Student: The target is a DUF1801 domain-containing protein from Bacteroidota: MLRVEERIMVDVLRQIIAGNIPNTFKEKISYNVPLFYGRKGLCIIWPSTVPRGGIKKEVLLGFWYGNKLKDVDHHLTHGTNKQIFYKIFYTPEEIDEKAIVKLLKEAVSLDNAAR

The starting antibody Fv, numbered sequentially along each chain, is: VH: EVQLVQSGAEVKKPGESLKISCKGSGYTFKFFYIGWVRQMPGKGLEWMGIINIMNSNTRYSPSFQGQVTISADKSITTAYLQWSSLKASDTAMYYCARAFYKGDNIAMLLWGQGTLVTVSS VL: DIVMTQTPLSSPVTLGQPASISCRSSQSLLGSDGRQKLSWLQQRPGQPPRLLIYEGSHRFSGVPDRFSGSGAGTDFTLKISRVEAEDVGVYYCMQYFQIPHTFGGGTKVEIK

The predicted pose of the binder on its target:
Amino acid sequence: MLRVEERIMVDVLRQIIAGNIPNTFKEKISYNVPLFYGRKGLCIIWPSTVPRGGIKKEVLLGFWYGNKLKDVDHHLTHGTNKQIFYKIFYTPEEIDEKAIVKLLKEAVSLDNAAR
Amino acid sequence: EVQLVQSGAEVKKPGESLKISCKGSGYTFKFFYIGWVRQMPGKGLEWMGIINIMNSNTRYSPSFQGQVTISADKSITTAYLQWSSLKASDTAMYYCARAFYKGDNIAMLLWGQGTLVTVSS
Amino acid sequence: DIVMTQTPLSSPVTLGQPASISCRSSQSLLGSDGRQKLSWLQQRPGQPPRLLIYEGSHRFSGVPDRFSGSGAGTDFTLKISRVEAEDVGVYYCMQYFQIPHTFGGGTKVEIK
């Protein structure tokens, strides 16, 4: 079971994403976590209590093709992952909606261009 | 830091109107609910109702339905508790609390400092 | 309305000794999601309430581990393993299983 703070962060992130992507994008549960996709994968929300995420007491927002985002303000990191770049949130208050919307717009644009 | 800041103490007479406020600080606050709780002098806690900041949908305890109005201004993440005609029995401390609600249930996670309302002749 | 009954009404405790507070609900607080819809709140003298325990047994962030919650269904217990001076105040259980949310009558913890 997710801790209450993790549940809040997941819900807030899902609402931000759903409210800022075109209706041609879908949400599904993959690996027991939310995945958003269009023509290809867009982003994924991975709470720490779901296995195989590799995180402890936080929530990860990952961009499937994060390596191709400009991310001029350097919001994302990647560790050893060469494709999926991500942001880790420890509290709901760390969620910066404007920053996420900016990244979502980039990611949606990339997905559209993949025609 | 996330805080709920309530408006200052009020001293009123019976029959007067009053509107008190609860302002949340934080950029994601629009996704949360604000609940109101009354504490009469020397007494326990009473749940009055709750409002969704984003859409102003409200739910009231039956004991308070029609007695107060709960409202919000989503542009400034502020909730309000309002009386059209105060009674001496409205003398109490009023707390707001931030609640999480997603189709399940509500848990009051963070509390404001309280607003003391005194209604006397 | 779900009636919440707290016992005892007052709990004078020697500093450093444990305290135990009981809360009984008039119906089960077990949600369809398998979670107990019961919180414990602390109200220190002159202060607003603060959340200690949610879902019957989970400590909220920043709450010392001397506070623990247990129970299920209709019977819940808050324990303080070693009472400190800062623990003086009134403790409330609250159900959030259904609207209206209701509180127990409170239990005053004091040092004797």
């Amino acid at each position: 079971m997710l801790r209450v703070e993790e549940r809040i962060m997941v819900d807030v992130l899902r609402q931000i994403i759903a409210g800022n992507i075109p209706n041609t994008f879908k949400e599904k549960i993959s690996y027991n976590v939310p995945l958003f996709y269009g023509r290809k994968g867009l982003c994924i929300i991975w709470p720490s209590t779901v296995p195989r995420g590799g995180i402890k007491k936080e929530v990860l927002l990952g961009f499937w093709y994060g390596n191709k985002l400009k991310d001029v303000d350097h919001h994302l990191t990647h560790g050893t992952n060469k494709q999926i770049f991500y942001k880790i949130f420890y509290t709901p208050e760390e969620i910066d909606e404007k920053a996420i919307v900016k990244l979502l717009k980039e990611a949606v644009s990339l997905d559209n261009a993949a025609r | 830091e996330v805080q709920l800041v309530q408006s200052g103490a009020e001293v009123k007479k019976p029959g007067e109107s009053l509107k008190i406020s609860c302002k949340g600080s934080g950029y994601t606050f629009k996704f949360f609910y604000i609940g109101w709780v009354r504490q009469m002098p020397g007494k326990g806690l009473e749940w009055m109702g709750i409002i969704n900041i984003m859409n102003s949908n409200t739910r009231y305890s039956p004991s308070f339905q029609g007695q107060v109005t709960i409202s919000a201004d989503k542009s400034i993440t502020t909730a309000y508790l309002q009386w059209s005609s105060l009674k001496a029995s409205d003398t109490a401390m009023y707390y707001c609390a931030r609640a999480f609600y997603k189709g399940d249930n509500i848990a009051m996670l963070l509390w404001g400092q309280g607003t003391l309302v005194t209604v006397s002749s | 309305d779900i009636v919440m009954t707290q016992t005892p009404l007052s709990s004078p405790v020697t500093l450093g000794q444990p305290a135990s507070i009981s809360c009984r609900s008039s119906q089960s607080l077990l949600g369809s999601d398998g979670r107990q819809k019961l919180s414990w709140l602390q109200q220190r003298p002159g202060q607003p309430p603060r959340l200690l325990i949610y879902e019957g047994s989970h400590r909220f962030s920043g709450v010392p581990d001397r506070f623990s919650g247990s129970g299920a269904g209709t019977d819940f217990t808050l324990k303080i393993s070693r009472v400190e001076a800062e623990d003086v105040g009134v403790y409330y259980c609250m159900q959030y299983f259904q609207i209206p949310h209701t509180f127990g009558g409170g239990t005053k913890v004091e040092i004797k």

Tutor: All structures and effects on binding here are computed predictions, not measurements.

Student: What does heavy-chain R98→P do in CDR-H3?

Tutor: It ranks lower, so the start remains the working design. Proline removes a positive charge and restricts the backbone, but the model cannot confidently place either antibody on the target, so no contact explains the drop.

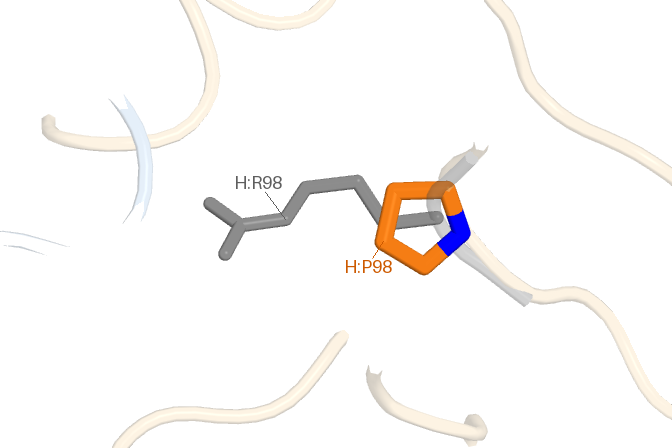
Heavy-chain R98→P, with the old binder overlaid on the new pose, the old side chain gray and the new one orange; target residues, otherwise blue, are too distant to appear. Only one of the repeated predictions is pictured each time, with dashes for its possible hydrogen bonds; the text follows the consensus of the predictions, so the two can differ.

Student: And heavy-chain T28→L, in CDR-H1?

Tutor: This variant is more likely to bind, by the model, and becomes the working design. With threonine the placement is uncertain; now the antibody settles with L28 against target I95 and E97. Leucine is longer and more hydrophobic, which plausibly suits the isoleucine and the carbon stretch of the glutamate.

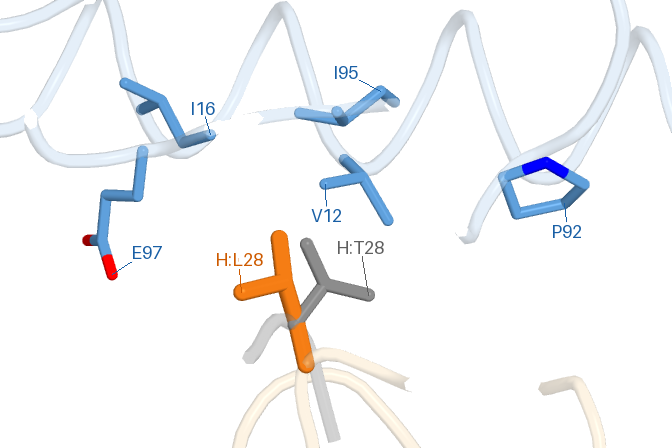
Heavy-chain T28→L with target V12, I16, P92, I95 and E97.

Student: What about heavy-chain F31→Y in the same loop?

Tutor: The modelled interface improves, and the swap is kept. Both rings lie against target helix residues V12, Q15, I16 and E97, but tyrosine also hydrogen-bonds to E97. Neighboring heavy-chain F32 gains contact with target V12 too. The likely benefit is a polar link added without sacrificing the ring's packing.

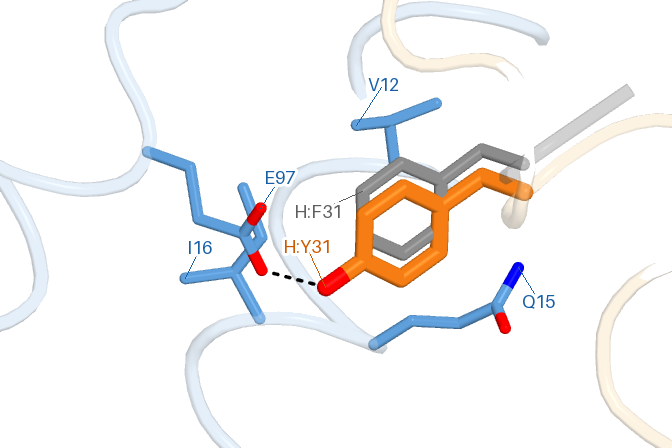
Heavy-chain F31→Y with target V12, Q15, I16 and E97.

Student: How does heavy-chain F32→N/I106→L fare, changing CDR-H1 and CDR-H3 together?

Tutor: It ranks far lower and is dropped. In the working design, F32 rests on target I8 and V12, while I106 only grazes target V4 and R7. The variant has no reliable placement. Replacing an aromatic ring with a small polar amide beside hydrophobic residues could be costly, but the swaps come together, so neither can take the blame alone.

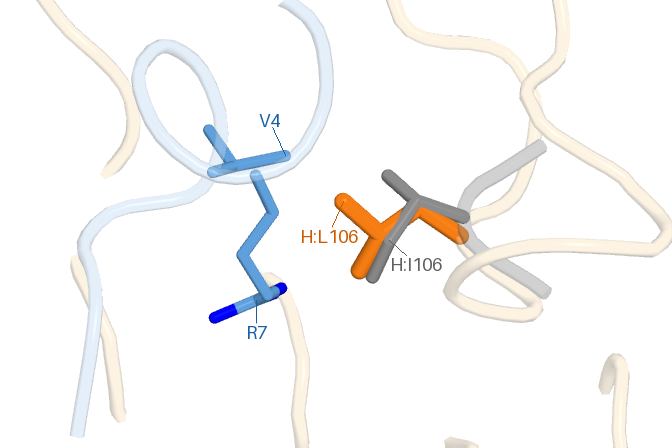
Heavy-chain I106→L with target V4 and R7.

Student: What happens with light-chain S61→N, in CDR-L2?

Tutor: The ranking hardly moves, so serine stays. It sits at the fringe of target E5 and K57, and asparagine brushes only E5. Contacts this faint probably contribute little either way.

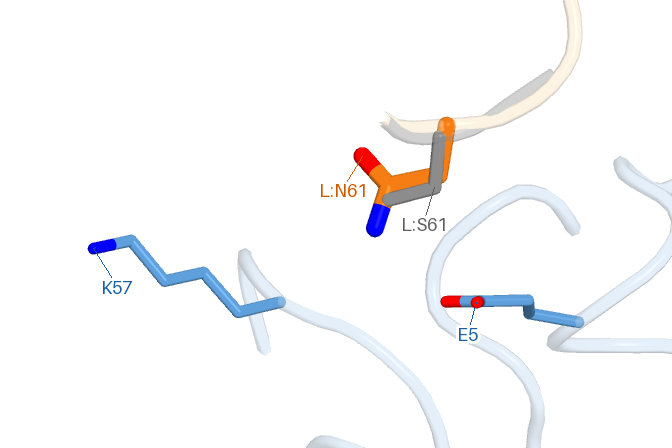
Light-chain S61→N with target E5 and K57.

Student: And heavy-chain D104→Q, in CDR-H3?

Tutor: It is computed to be about neutral, and the working design keeps D104. Neither side chain holds a lasting contact with the target, which may be why removing the negative charge matters so little.

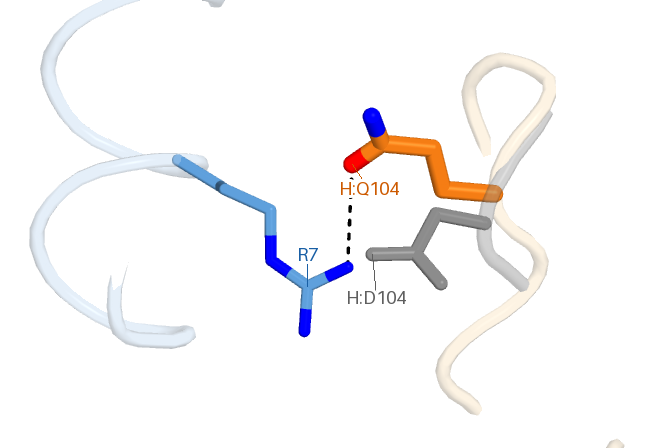
Heavy-chain D104→Q with target R7.

Student: What does heavy-chain F100→Y do in that loop?

Tutor: The variant ranks about level and is not adopted. Phenylalanine lies against target R7, I8 and D11; tyrosine keeps I8 and D11 but loses R7. Unlike at heavy-chain position 31, the added hydroxyl finds no hydrogen-bond partner on the target.

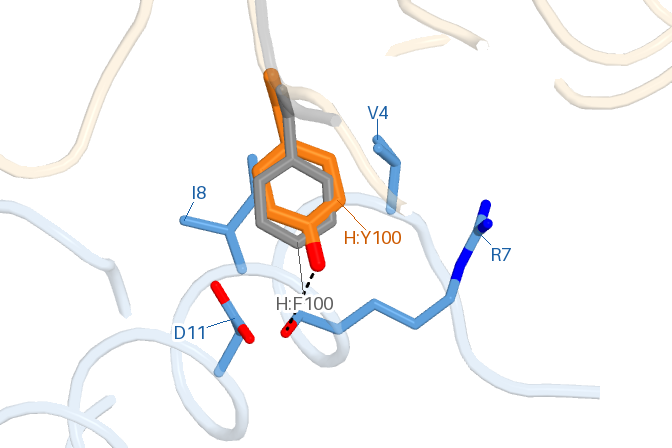
Heavy-chain F100→Y with target V4, R7, I8 and D11.

Student: And heavy-chain F100→W?

Tutor: That swap is computed to be favorable and joins the working design. Tryptophan retains phenylalanine's contacts with target R7, I8 and D11, extends to V4, and hydrogen-bonds to D11. Its larger ring system seems to span more of this helix face, while its ring NH can donate to the carboxylate from a position that tyrosine's hydroxyl apparently cannot match.

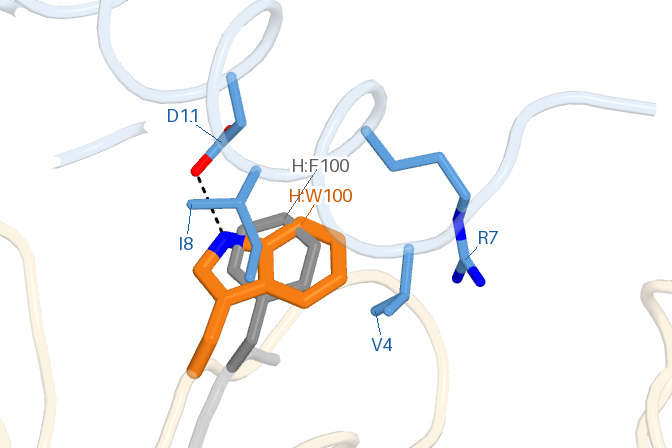
Heavy-chain F100→W with target V4, R7, I8 and D11.

Student: What about heavy-chain A107→L, also in CDR-H3?

Tutor: It ranks higher and is carried forward. Alanine scarcely reaches target V4, whereas leucine nestles against it. The longer hydrophobic side chain probably fills a gap beside the valine.

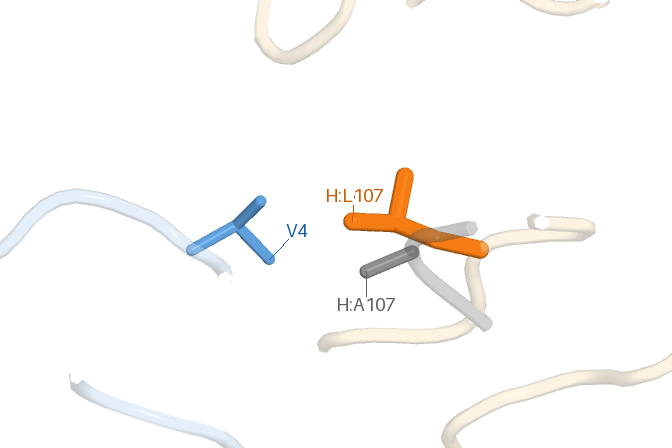
Heavy-chain A107→L with target V4.

Student: How does heavy-chain L28→Y compare?

Tutor: The modelled interface deteriorates sharply, so leucine stays. Tyrosine gives up leucine's contacts with target I95 and E97 and lies on E93 instead, while heavy-chain Y27 comes against target D96 and E97. This suggests that the bulky ring does not fit leucine's spot and shifts the loop, with the new contacts failing to compensate.

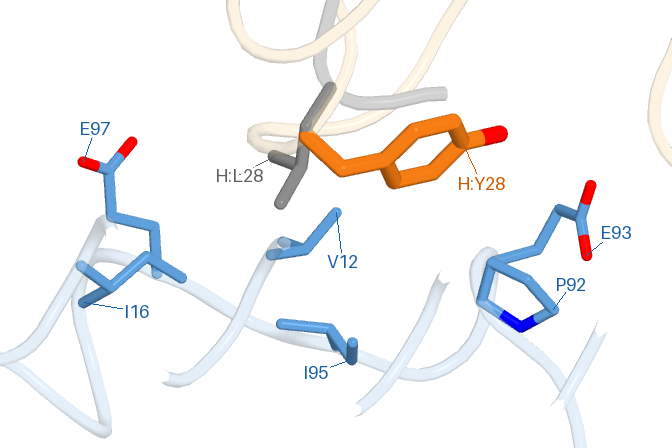
Heavy-chain L28→Y with target V12, I16, P92, E93, I95 and E97.

Student: And light-chain F60→Y, in CDR-L2?

Tutor: The variant is about as likely to bind, by the model, and F60 is retained. Either ring sits against target V4 and E5, and the hydroxyl adds no evident interaction.

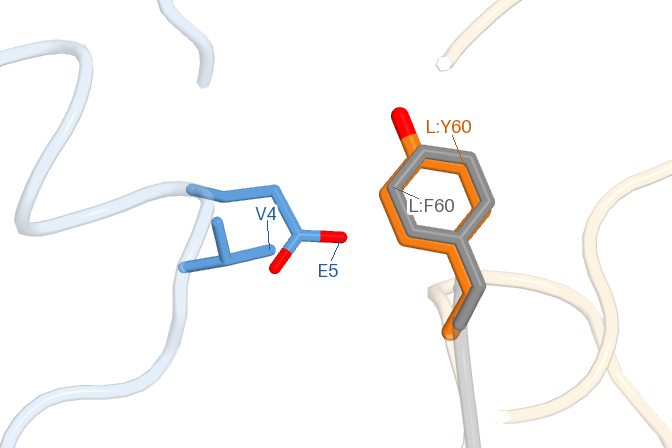
Light-chain F60→Y with target V4 and E5.

Student: What comes of heavy-chain L107→F?

Tutor: The ranking is essentially unchanged, so L107 remains. Phenylalanine meets target V4 as leucine does, while light-chain R35 loses its packing against target R7. Once a side chain here reaches the valine, extra bulk appears to offer no net gain.

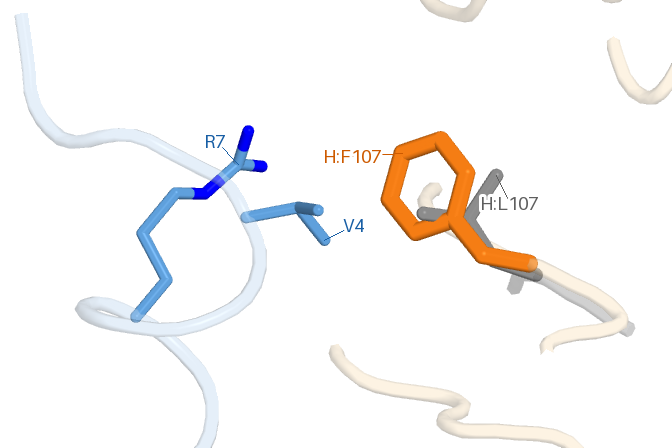
Heavy-chain L107→F with target V4 and R7.

Student: What about heavy-chain Y101→G/K102→D, in CDR-H3?

Tutor: The pair ranks higher, and both swaps enter the working design. Neither tyrosine nor glycine at 101 steadily touches the target. K102 forms a salt bridge with target D11 but also sits near the like charge of target R14; aspartate engages neither. Packing is also lost between heavy-chain F32, L107 and L109 and target V12, V4 and I8, respectively.

These mostly lost contacts do not explain the gain. Relief of charge repulsion or a more flexible loop might contribute, but neither swap is tested alone.

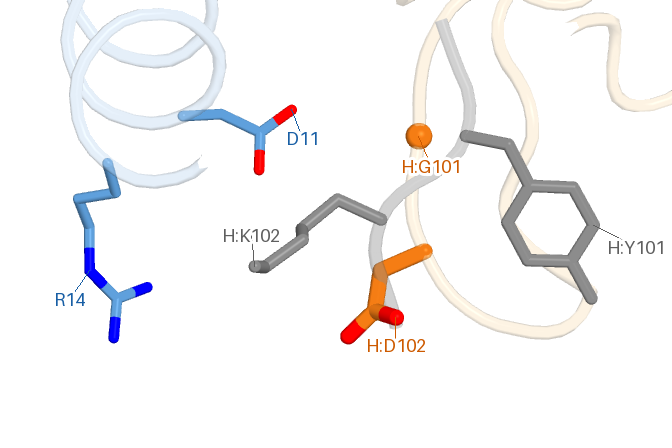
Heavy-chain Y101→G/K102→D with target D11 and R14.

Student: And heavy-chain Y31→I?

Tutor: It is computed to be strongly unfavorable, so tyrosine stays. Isoleucine still touches target V12 and Q15 but loses I16 and E97, including the hydrogen bond. Heavy-chain L28 moves from target I95 to V12, and heavy-chain W100 loses its packing on target D11. Heavy-chain L107 and light-chain F60 regain target V4 and E5, respectively, without rescuing the variant. A shorter, branched side chain presumably cannot bridge the surface that the ring covers.

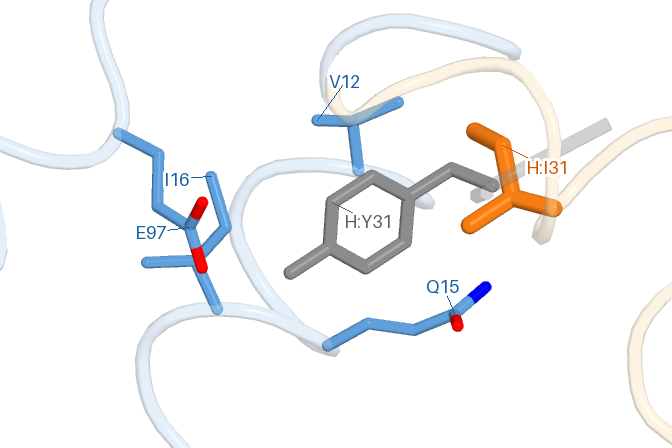
Heavy-chain Y31→I with target V12, Q15, I16 and E97.

Student: Which design ranks highest overall?

Tutor: The one carrying heavy-chain T28→L/F31→Y/F100→W/Y101→G/K102→D/A107→L, with the light chain unchanged. It ranks far above the start and has a confidently predicted interface. Its sequence is: VH: EVQLVQSGAEVKKPGESLKISCKGSGYLFKYFYIGWVRQMPGKGLEWMGIINIMNSNTRYSPSFQGQVTISADKSITTAYLQWSSLKASDTAMYYCARAWGDGDNILMLLWGQGTLVTVSS VL: DIVMTQTPLSSPVTLGQPASISCRSSQSLLGSDGRQKLSWLQQRPGQPPRLLIYEGSHRFSGVPDRFSGSGAGTDFTLKISRVEAEDVGVYYCMQYFQIPHTFGGGTKVEIK

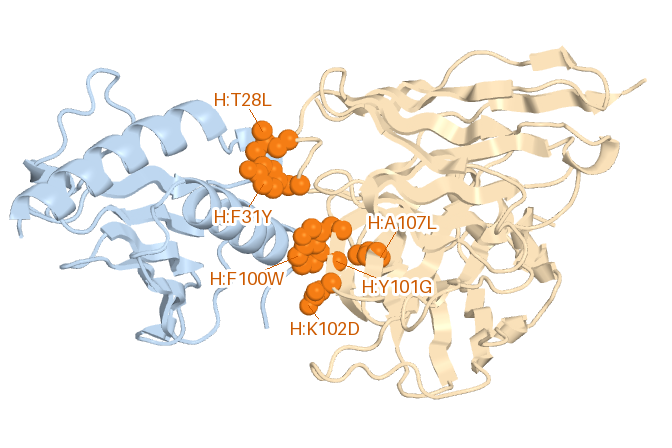
The whole final complex, with the target pale blue, the binder pale orange and side chains that differ from the start as orange spheres.

Student: So what does this target want from a binder?

Tutor: The predictions favor hydrophobic cover for target V4, I8, V12, I16 and I95, combined with polar partners for the nearby acids. On the heavy chain, that means a medium aliphatic leucine at 28, a tyrosine at 31 that hydrogen-bonds to target E97, and a tryptophan at 100 that hydrogen-bonds to target D11. Leucine or phenylalanine is preferred to alanine at heavy-chain 107, although leucine's contact does not persist in the final design. Heavy-chain G101 and D102 are supported only as a pair.

Other positions contribute modelled contacts whose individual worth is less certain. Heavy-chain F32 covers target I8, heavy-chain K30 forms a salt bridge with target E97, and heavy-chain R98 forms one with target E93, which heavy-chain V2 also touches. Light-chain E55 pairs with target R7, and light-chain Y54 and F60 rest on target V4. Light-chain R35 and Y54 hydrogen-bond to the target backbone at L2 and V4, and light-chain S61 to target E5.

The predictions argue against heavy-chain tyrosine at 28, isoleucine at 31, proline at 98 and the F32→N/I106→L combination. They favor added size or polarity where it reaches a new partner on the target while preserving the packing already there.